Side-chain substitutions in a minibinder against an IrrE N-terminal-like domain protein

The surface that the binder covered was a largely hydrophobic stretch of helices, edged by loops, charged side chains and a short strand near the N terminus. It belonged to an IrrE N-terminal-like domain-containing protein from Gimesia sp. The binder, an 82-residue minibinder, met it with two helices, a strand and its own N-terminal loop. All structures and binding effects described here were computed, and none was measured.

Target sequence: MRKLDIGGHKYSVKFMDGEKTGEDNKYLFGMNNPRTCEIFLDEKLVTSRRNETFLHEVIHVILVNTGCDHDEGLIESLANGFHQLGVGEYLWKKVEK

Starting binder: MPMSPEEILEILEQMEDVVREYEQSDEEYKQIVIRAELGERVLEIKLSGEQAPQEIKEVAPILSGLYRLLEDVEEDEEEEEQ

In silico complex, binder last:
Amino acid sequence: MRKLDIGGHKYSVKFMDGEKTGEDNKYLFGMNNPRTCEIFLDEKLVTSRRNETFLHEVIHVILVNTGCDHDEGLIESLANGFHQLGVGEYLWKKVEK
Amino acid sequence: MPMSPEEILEILEQMEDVVREYEQSDEEYKQIVIRAELGERVLEIKLSGEQAPQEIKEVAPILSGLYRLLEDVEEDEEEEEQ
């Protein structure tokens, strides 16, 4: 089972159907649930998009632990920048083992 | 070629240093530039506008959190070799 310890909480990483999970005809690439410590990724994402989306959800979870409000645009920018450095790929390799 | 975890950690350290400098400043600033360079690779984050002081509060824990996650990967590998 895929798990990642984020701030002392072990998150399960699972796949979902992004079209069926969305509300009001929205397509979701990823989401997280800090109450159950779960990260969900759309099962149809190509590898590079999955790695960036995974990183995006991890960043959200990090911020949940701080209690700060978050700016989605900032998180998207950071996720893209660090994805280009390979951060998402490294975190995925840890989980996929 | 993707960067090694060690190289990524160095970039994160540079970015944390920049964030620390802004957090220690008494000045209210309208633009914050967080830039890290390693070799030919550059990562630059610009925060601007009235939200910049709040955005820096979000960036700091993100950098710290990512650092710990990547650092844990290295520690796990060392323990397996012992």

Each variant was made from the best design so far, called the parent, and compared with it. Substitutions always refer to the binder.

Variant 1. The substitutions were Ile8→Gln in the first helix and Leu69→Phe in the second. Ile8 had rested against target Val87 and Tyr90, and Leu69 against target Leu4, Ile6 and Leu91. The pair was predicted to disfavor binding. Phe69 reached the same residues as leucine, while Gln8 kept Val87 but lost Tyr90. The backbone hydrogen bond from binder Met3 to target Tyr90 also disappeared, as did the salt bridge from binder Asp76 to target Lys94. A polar amide probably suited this hydrophobic patch poorly, although the larger ring at 69 may have contributed. The parent was kept.

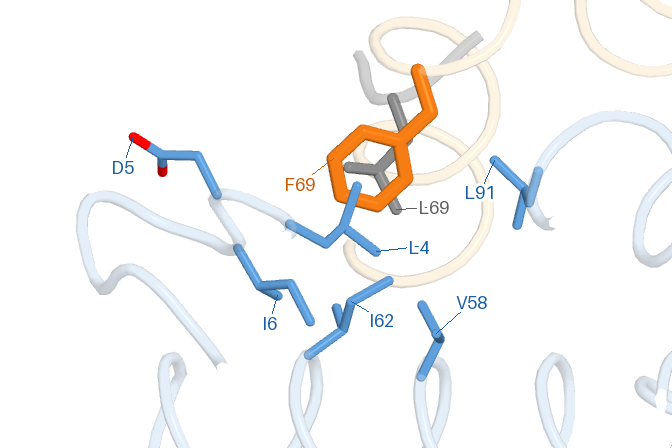
Leu69→Phe among target residues including Leu4, Ile6 and Leu91, with the old side chain in gray, the new one in orange and the target's residues in blue. The close-ups each come from a single predicted structure, whose polar contacts are dashed; the text goes by what most predictions agree on, which may be fewer bonds.

Variant 2. Met1→Asn altered the N terminus, which had no lasting contact with the target, and Gln51→Arg altered a second-helix residue that only grazed target Asp71. Given these substitutions, the binder was expected to bind better. Asn1 remained uninvolved, while Arg51 formed a salt bridge with Asp71. A positive charge plausibly suited this acidic loop, particularly as binder Glu55 also lay near Asp71, but the arginine was not tested alone. Both substitutions were carried forward.

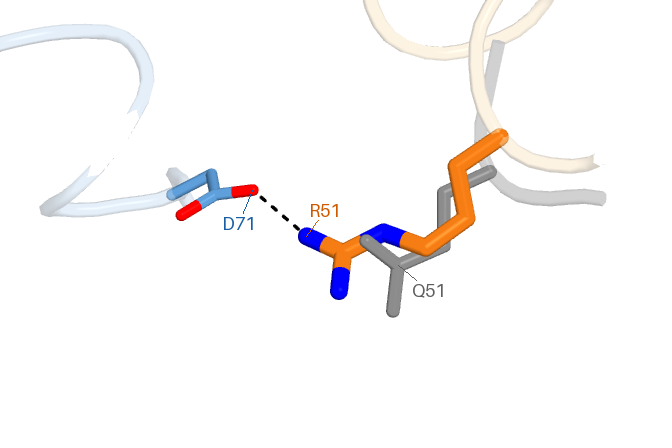
Gln51→Arg beside target Asp71.

Variant 3. Pro61→Tyr and Ile62→Thr changed neighbors in the second helix. Pro61 had touched target Thr66, and Ile62 had lain against target Ile59, Leu63 and Leu78. In the model, the pair appeared to enhance binding. Tyr61 spanned Thr66 and Cys68 of the target. Thr62 kept Ile59 and Leu78 but gave up Leu63, which binder Glu58 now reached, and binder Glu80 gained a salt bridge to target Lys97. Proline lacks the amide hydrogen needed for helical hydrogen bonding, so its removal may have helped as much as any new contact. This variant became the parent.

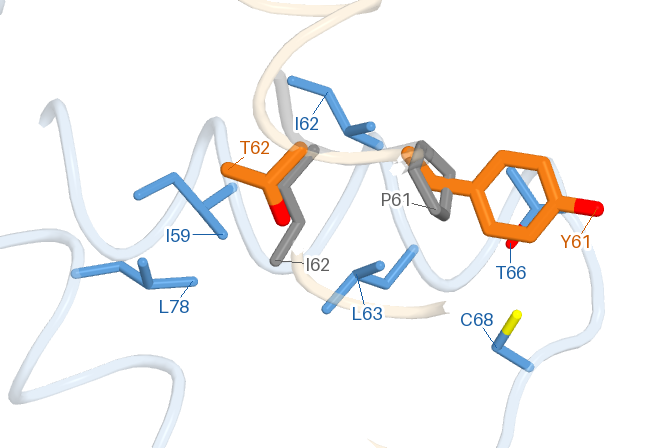
Pro61→Tyr and Ile62→Thr with target Ile59, Ile62, Leu63, Thr66, Cys68 and Leu78.

Variant 4. Leu12→Glu replaced a first-helix residue that leaned on target Phe82, and Leu69→Val shortened one that met target Leu4 and Leu91. This variant was predicted to bind far less tightly than the parent. Glu12 had no stable contact, whereas Val69 kept both partners and added target Ile6. The Met3 hydrogen bond and the salt bridges from binder Asp76 and Glu80 were lost, though binder Glu77 paired with target Lys94. Placing a carboxylate where leucine had covered an aromatic ring seemed the likeliest cause, with valine's low helix propensity a possible second. Neither substitution was retained.

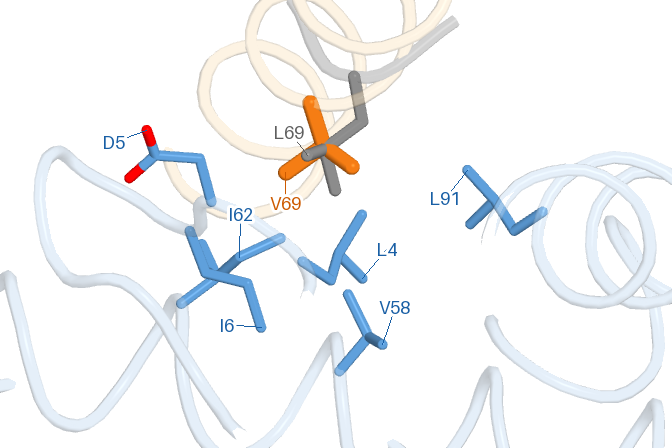
Leu69→Val with target Leu4, Asp5, Ile6, Val58, Ile62 and Leu91.

Variant 5. Ile8→Phe, Val59→Ile and Tyr61→Lys were made together. On the target, Ile8 had contacted Val87 and Tyr90, Val59 had contacted Leu74, and Tyr61 had covered Thr66 and Cys68. The combination was computed to disfavor binding. Ile59 and Lys61 kept their predecessors' partners, and Phe8 spread onto target Leu85 and Gly86 as well. However, the Met3 hydrogen bond and the Asp76 salt bridge were lost again. The bulky ring may have displaced the binder's N-terminal segment, though the three effects could not be separated. The parent stayed in place.

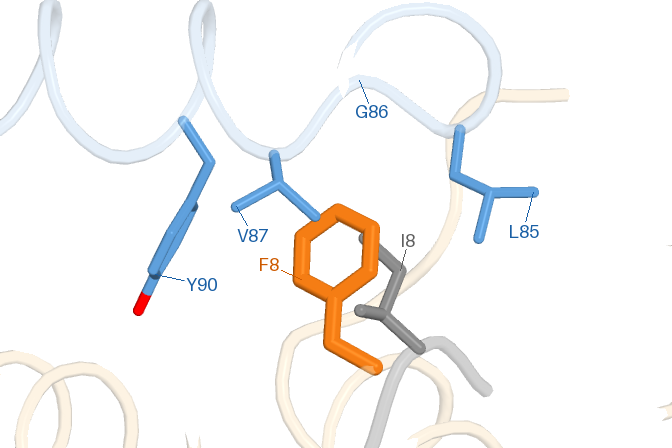
Ile8→Phe with target Leu85, Gly86, Val87 and Tyr90.

Variant 6. Ile45→Val trimmed a strand residue lying against target Leu78, and Tyr61→Ala removed the ring that covered target Thr66 and Cys68. With both substitutions, the binder was expected to bind about as well as before. Val45 still reached Leu78, and Ala61 kept only Thr66. The salt bridges from binder Arg51 and Glu80 lapsed, while binder Leu43 gained target Leu85. The tyrosine ring thus seemed dispensable, unless opposing effects had canceled. The parent was unchanged.

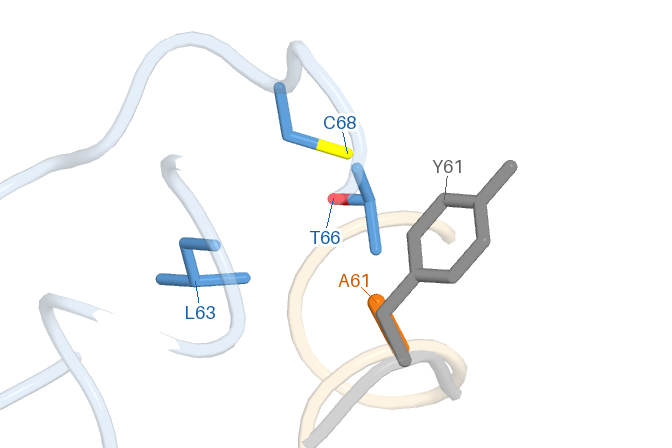
Tyr61→Ala with target Leu63, Thr66 and Cys68.

Variant 7. Tyr61→Ala, at the site facing target Thr66 and Cys68, was now paired with Pro5→Val in the first helix, where proline had touched target Tyr90. As modeled, these substitutions appeared to strengthen binding. Val5 stayed against Tyr90, Ala61 again touched only Thr66, and Arg51 lost its salt bridge to target Asp71. The contacts did not explain the gain. Comparison with variant 6 suggested either that Val5 helped or that Val45 had masked a benefit from the helix-favoring alanine. Both substitutions were carried forward.

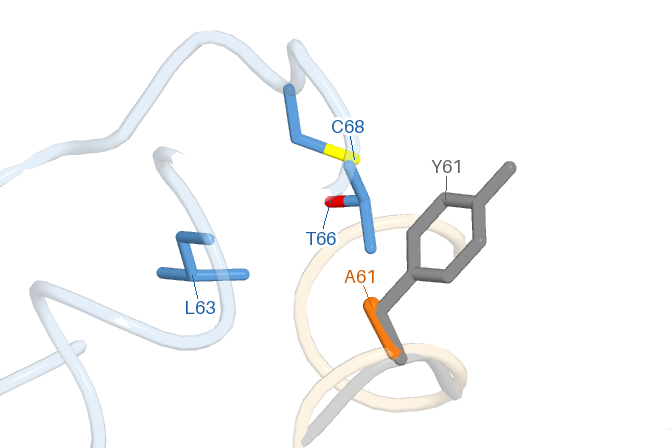
Tyr61→Ala near target Leu63, Thr66 and Cys68.

Variant 8. The substitutions were Ile32→Ala, in a strand with no persistent target contact, and Asp72→Glu and Asp76→Glu, in the second helix. Asp72 had only brushed target Lys94, while Asp76 already formed a salt bridge with it. The variant was predicted to bind more tightly than the parent. Both glutamates formed salt bridges with Lys94, and Glu72 also lay against it, while Ala32 stayed out of contact. Binder Val59 gained target Leu78, and binder Leu66 gained target Leu55. Glutamate reaches farther than aspartate and favors helices more, and either property could have helped. All three substitutions entered the parent.

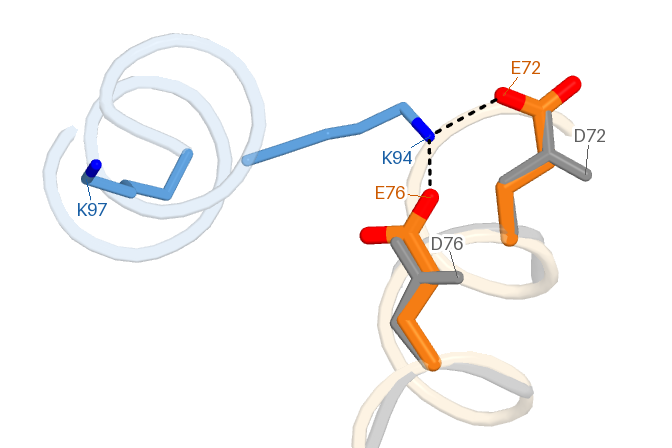
Asp72→Glu and Asp76→Glu with target Lys94 and Lys97.

Variant 9. Met3→Phe and Leu69→Tyr introduced aromatic rings. Met3, in the N-terminal loop, had touched target Leu85 and made the backbone hydrogen bond to Tyr90, and Leu69 had contacted target Leu4 and Leu91. The pair was predicted to work against binding. Phe3 preserved methionine's interactions, and Tyr69 added target Asp5 and Lys94, with a hydrogen bond to the Asp5 backbone. Elsewhere, binder Leu43 lost target Gly81 and Phe82. The added bulk may have shifted the binder, trading central contacts for peripheral ones. The variant was set aside.

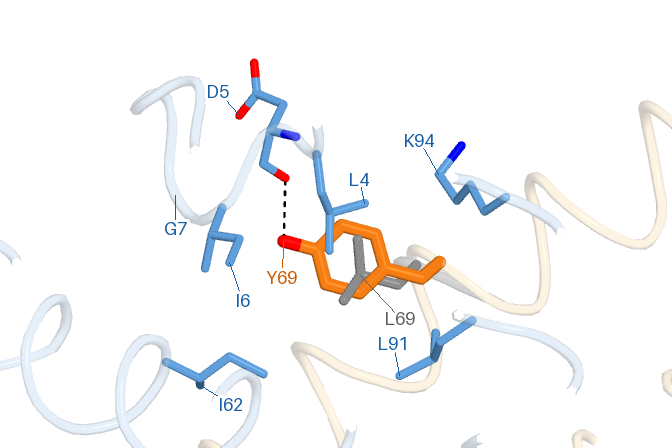
Leu69→Tyr among target residues including Leu4, Asp5, Leu91 and Lys94.

Variant 10. Val5→Tyr enlarged a residue resting on target Tyr90, and Gln54→Asn shortened a second-helix residue that skimmed target Asp69. Given this pair, the binder was expected to bind worse. Tyr5 still touched Tyr90, and Asn54 made no consistent contact. The Met3 hydrogen bond was lost, binder Ile8 left target Leu85, and binder Leu63 left target Phe82, although other residues picked up Leu85 and Ser77 of the target. A large ring at position 5 possibly crowded the N-terminal segment. The parent was kept.

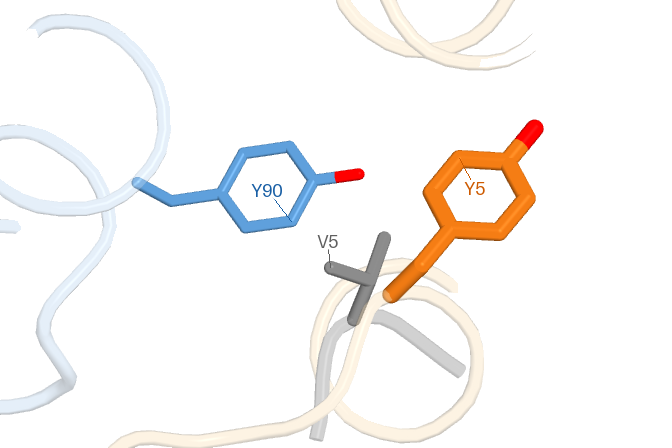
Val5→Tyr beside target Tyr90.

Variant 11. Arg51→Leu and Glu58→Met exchanged charged residues of the second helix for hydrophobic ones. Arg51 had by then only lightly touched target Asp69 and Asp71, and Glu58 had lain against target Leu74. The modeled result was a large impairment of binding. Leu51 fell out of contact, whereas Met58 touched target Leu63, Asp69, His70, Asp71 and Leu74. Binder Leu43 again lost target Gly81 and Phe82, though Ile45 picked up Phe82. Nonpolar side chains probably made poor neighbors for the acidic loop, and arginine's charge may have mattered even without a salt bridge. Both substitutions were dropped.

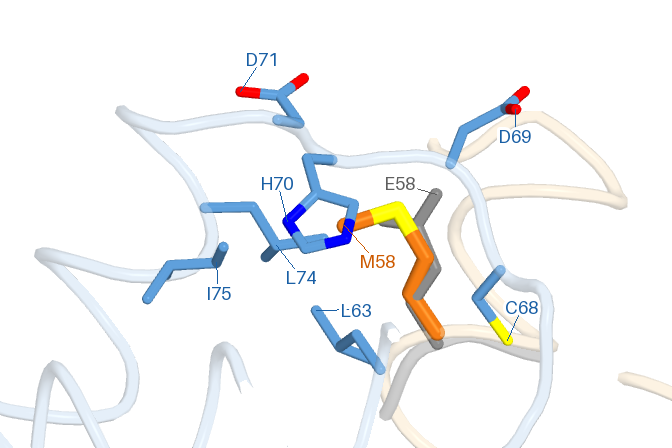
Glu58→Met among target residues including Leu63, Asp69, His70, Asp71 and Leu74.

Variant 12. Pro2→Lys changed a loop residue with no settled contact, and Val73→Ile enlarged a second-helix residue touching target Tyr90 and Lys94. This variant was predicted to bind about as tightly as the parent. Lys2 met Tyr90 and formed a salt bridge with target Glu89. Ile73 added target Leu91, but binder Leu70 lost target Val87. An exposed salt bridge from a flexible terminus may have been worth little, and the hydrophobic changes may have offset each other. The parent stood.

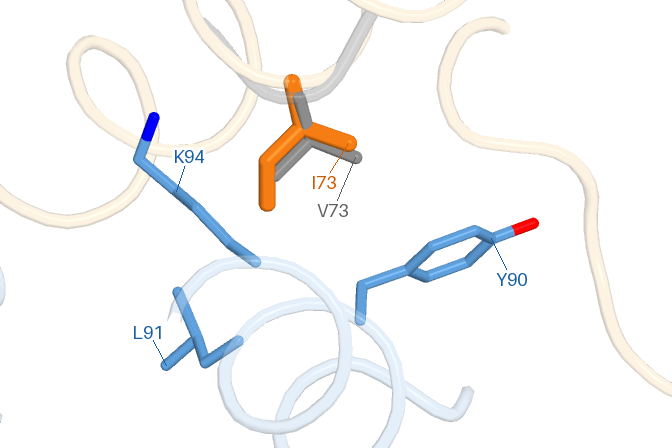
Val73→Ile with target Tyr90, Leu91 and Lys94.

Variant 13. Glu16→Arg reversed a first-helix charge that had no regular target contact, and Glu58→Gln neutralized the residue beside target Leu74. Their computed influence on binding was neutral. Arg16 remained out of contact. Gln58 kept Leu74, added target Leu63, Asp69 and Asp71, and hydrogen-bonded to the Asp71 backbone, while binder Arg51 formed a salt bridge with Asp69. Position 58 apparently did not need its charge, but the contacts left unexplained why nothing was gained. Neither substitution was adopted.

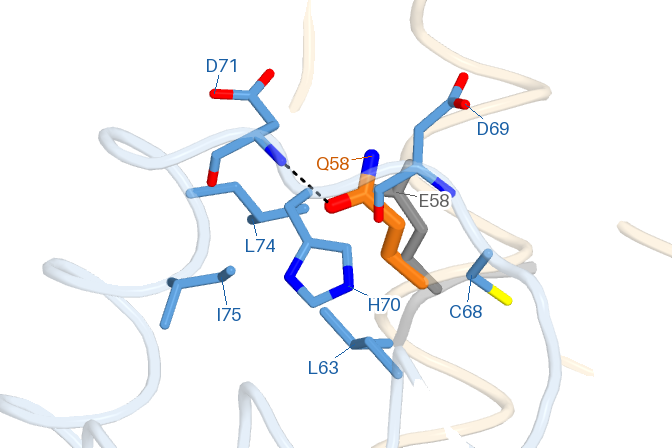
Glu58→Gln among target residues including Leu63, Asp69, Asp71 and Leu74.

Variant 14. Glu58→Gln, beside target Leu74, was combined with Leu43→Met and Gln54→Glu. Leu43, in a strand, had covered target Gly81 and Phe82, and Gln54 had made marginal contact with target Asp69. With these substitutions, the binder was expected to bind much as the parent did. Gln58 and Arg51 repeated their interactions from variant 13, and Met43 added target Leu85. Glu54 brought a like charge close to Asp69, and binder Ile8 and Val59 lost target Leu85 and Leu78, respectively. Gains and losses may have balanced, and the parent was retained.

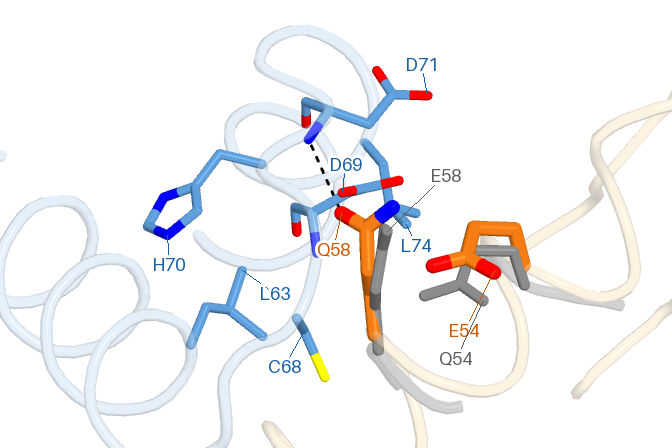
Gln54→Glu and Glu58→Gln among target residues including Asp69, His70, Asp71 and Leu74.

Variant 15. Met3→Ile, Ile45→Met and Lys57→Phe affected the N-terminal loop, a strand and the second helix. Met3 had engaged target Leu85 and Tyr90, Ile45 had rested on target Leu78, and Lys57 had scarcely reached target Cys68. In the model, the set appeared to impair binding severely. The binder could not be placed reliably on the target, so no new contacts could be read and no single substitution could be held responsible. The variant was discarded.

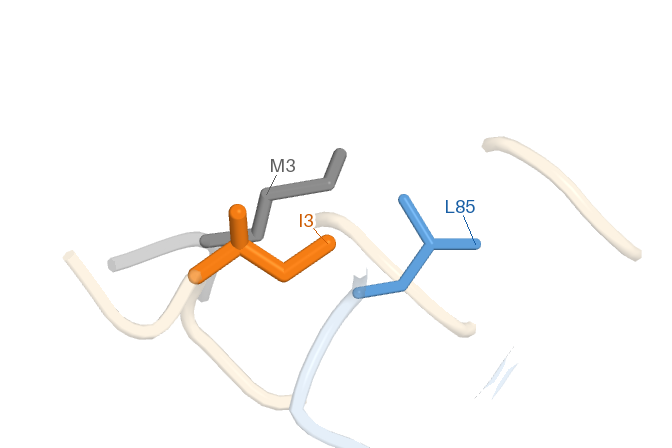
Met3→Ile near target Leu85.

Variant 16. Met15→Phe replaced a first-helix residue touching target Phe82, and Leu70→Tyr replaced a second-helix residue touching target Val87. The variant was predicted to bind much less tightly than the parent. Phe15 had no lasting contact, while Tyr70 extended to target Tyr90 and Leu91. Binder Ile8 lost target Leu85 and Tyr90, the Met3 hydrogen bond vanished, and binder Glu72 came close to the like-charged target Asp5. The rigid rings seemed to fit less well than the flexible side chains they replaced, perhaps pushing the first helix aside. The parent was kept.

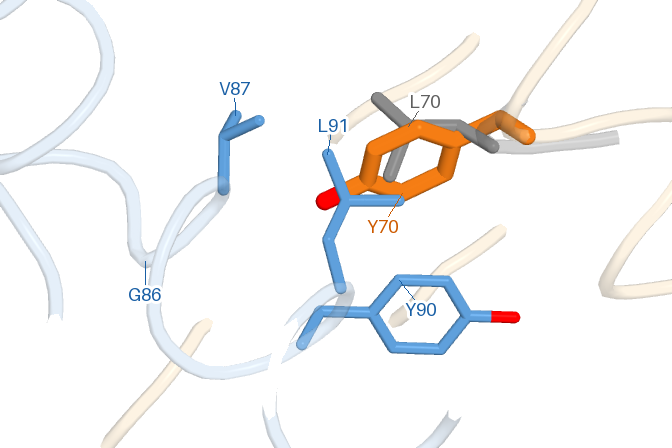
Leu70→Tyr with target Gly86, Val87, Tyr90 and Leu91.

The best design overall was variant 8, which had a confidently modeled interface and was predicted to bind far better than the starting binder. It carried Met1→Asn, Pro5→Val, Ile32→Ala, Gln51→Arg, Pro61→Ala, Ile62→Thr, Asp72→Glu and Asp76→Glu.

Final binder: NPMSVEEILEILEQMEDVVREYEQSDEEYKQAVIRAELGERVLEIKLSGERAPQEIKEVAATLSGLYRLLEEVEEEEEEEEQ

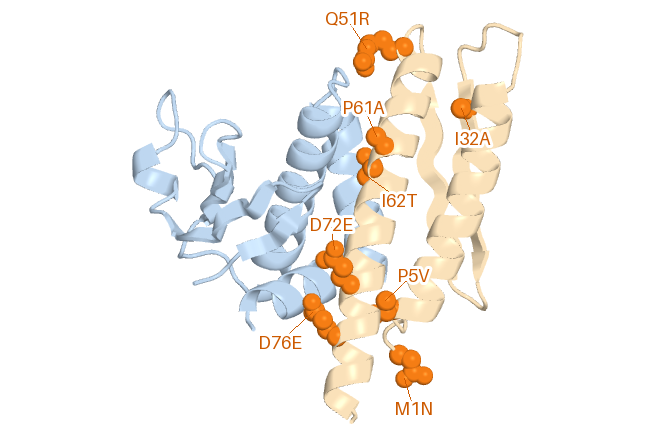
The whole final complex, with the target in pale blue, the binder in pale orange and the side chains that differ from the start as orange spheres.

For this target, the predictions favored a hydrophobic center of moderately sized, nonaromatic side chains. Binder Leu12, Met15, Leu43, Leu63 and Leu66 surrounded target Phe82, while Ile45, Val59 and Thr62 covered target Leu78. Binder Met3, Val5, Ile8, Leu70 and Val73 covered the patch of target Leu85, Val87 and Tyr90, and Leu69 met target Leu4 and Leu91. At the edges, the predictions favored glutamates at binder positions 72 and 76 facing target Lys94, with Glu77 pairing with target Lys93. They also favored arginine at 51 near the acidic loop and accepted glutamate or glutamine at 58. Alanine sufficed at 61, in place of the original proline.

Since substitutions were always tested in groups, the features to avoid remained inferences. These were polar or charged residues at binder positions 8 and 12, aromatic rings at 3, 5, 8, 15, 69 and 70, and hydrophobic replacements at 51 and 58 together. Extra contacts alone did not ensure better predicted binding. The predictions favored designs that preserved both the cover over target Phe82 and the backbone hydrogen bond between binder Met3 and target Tyr90.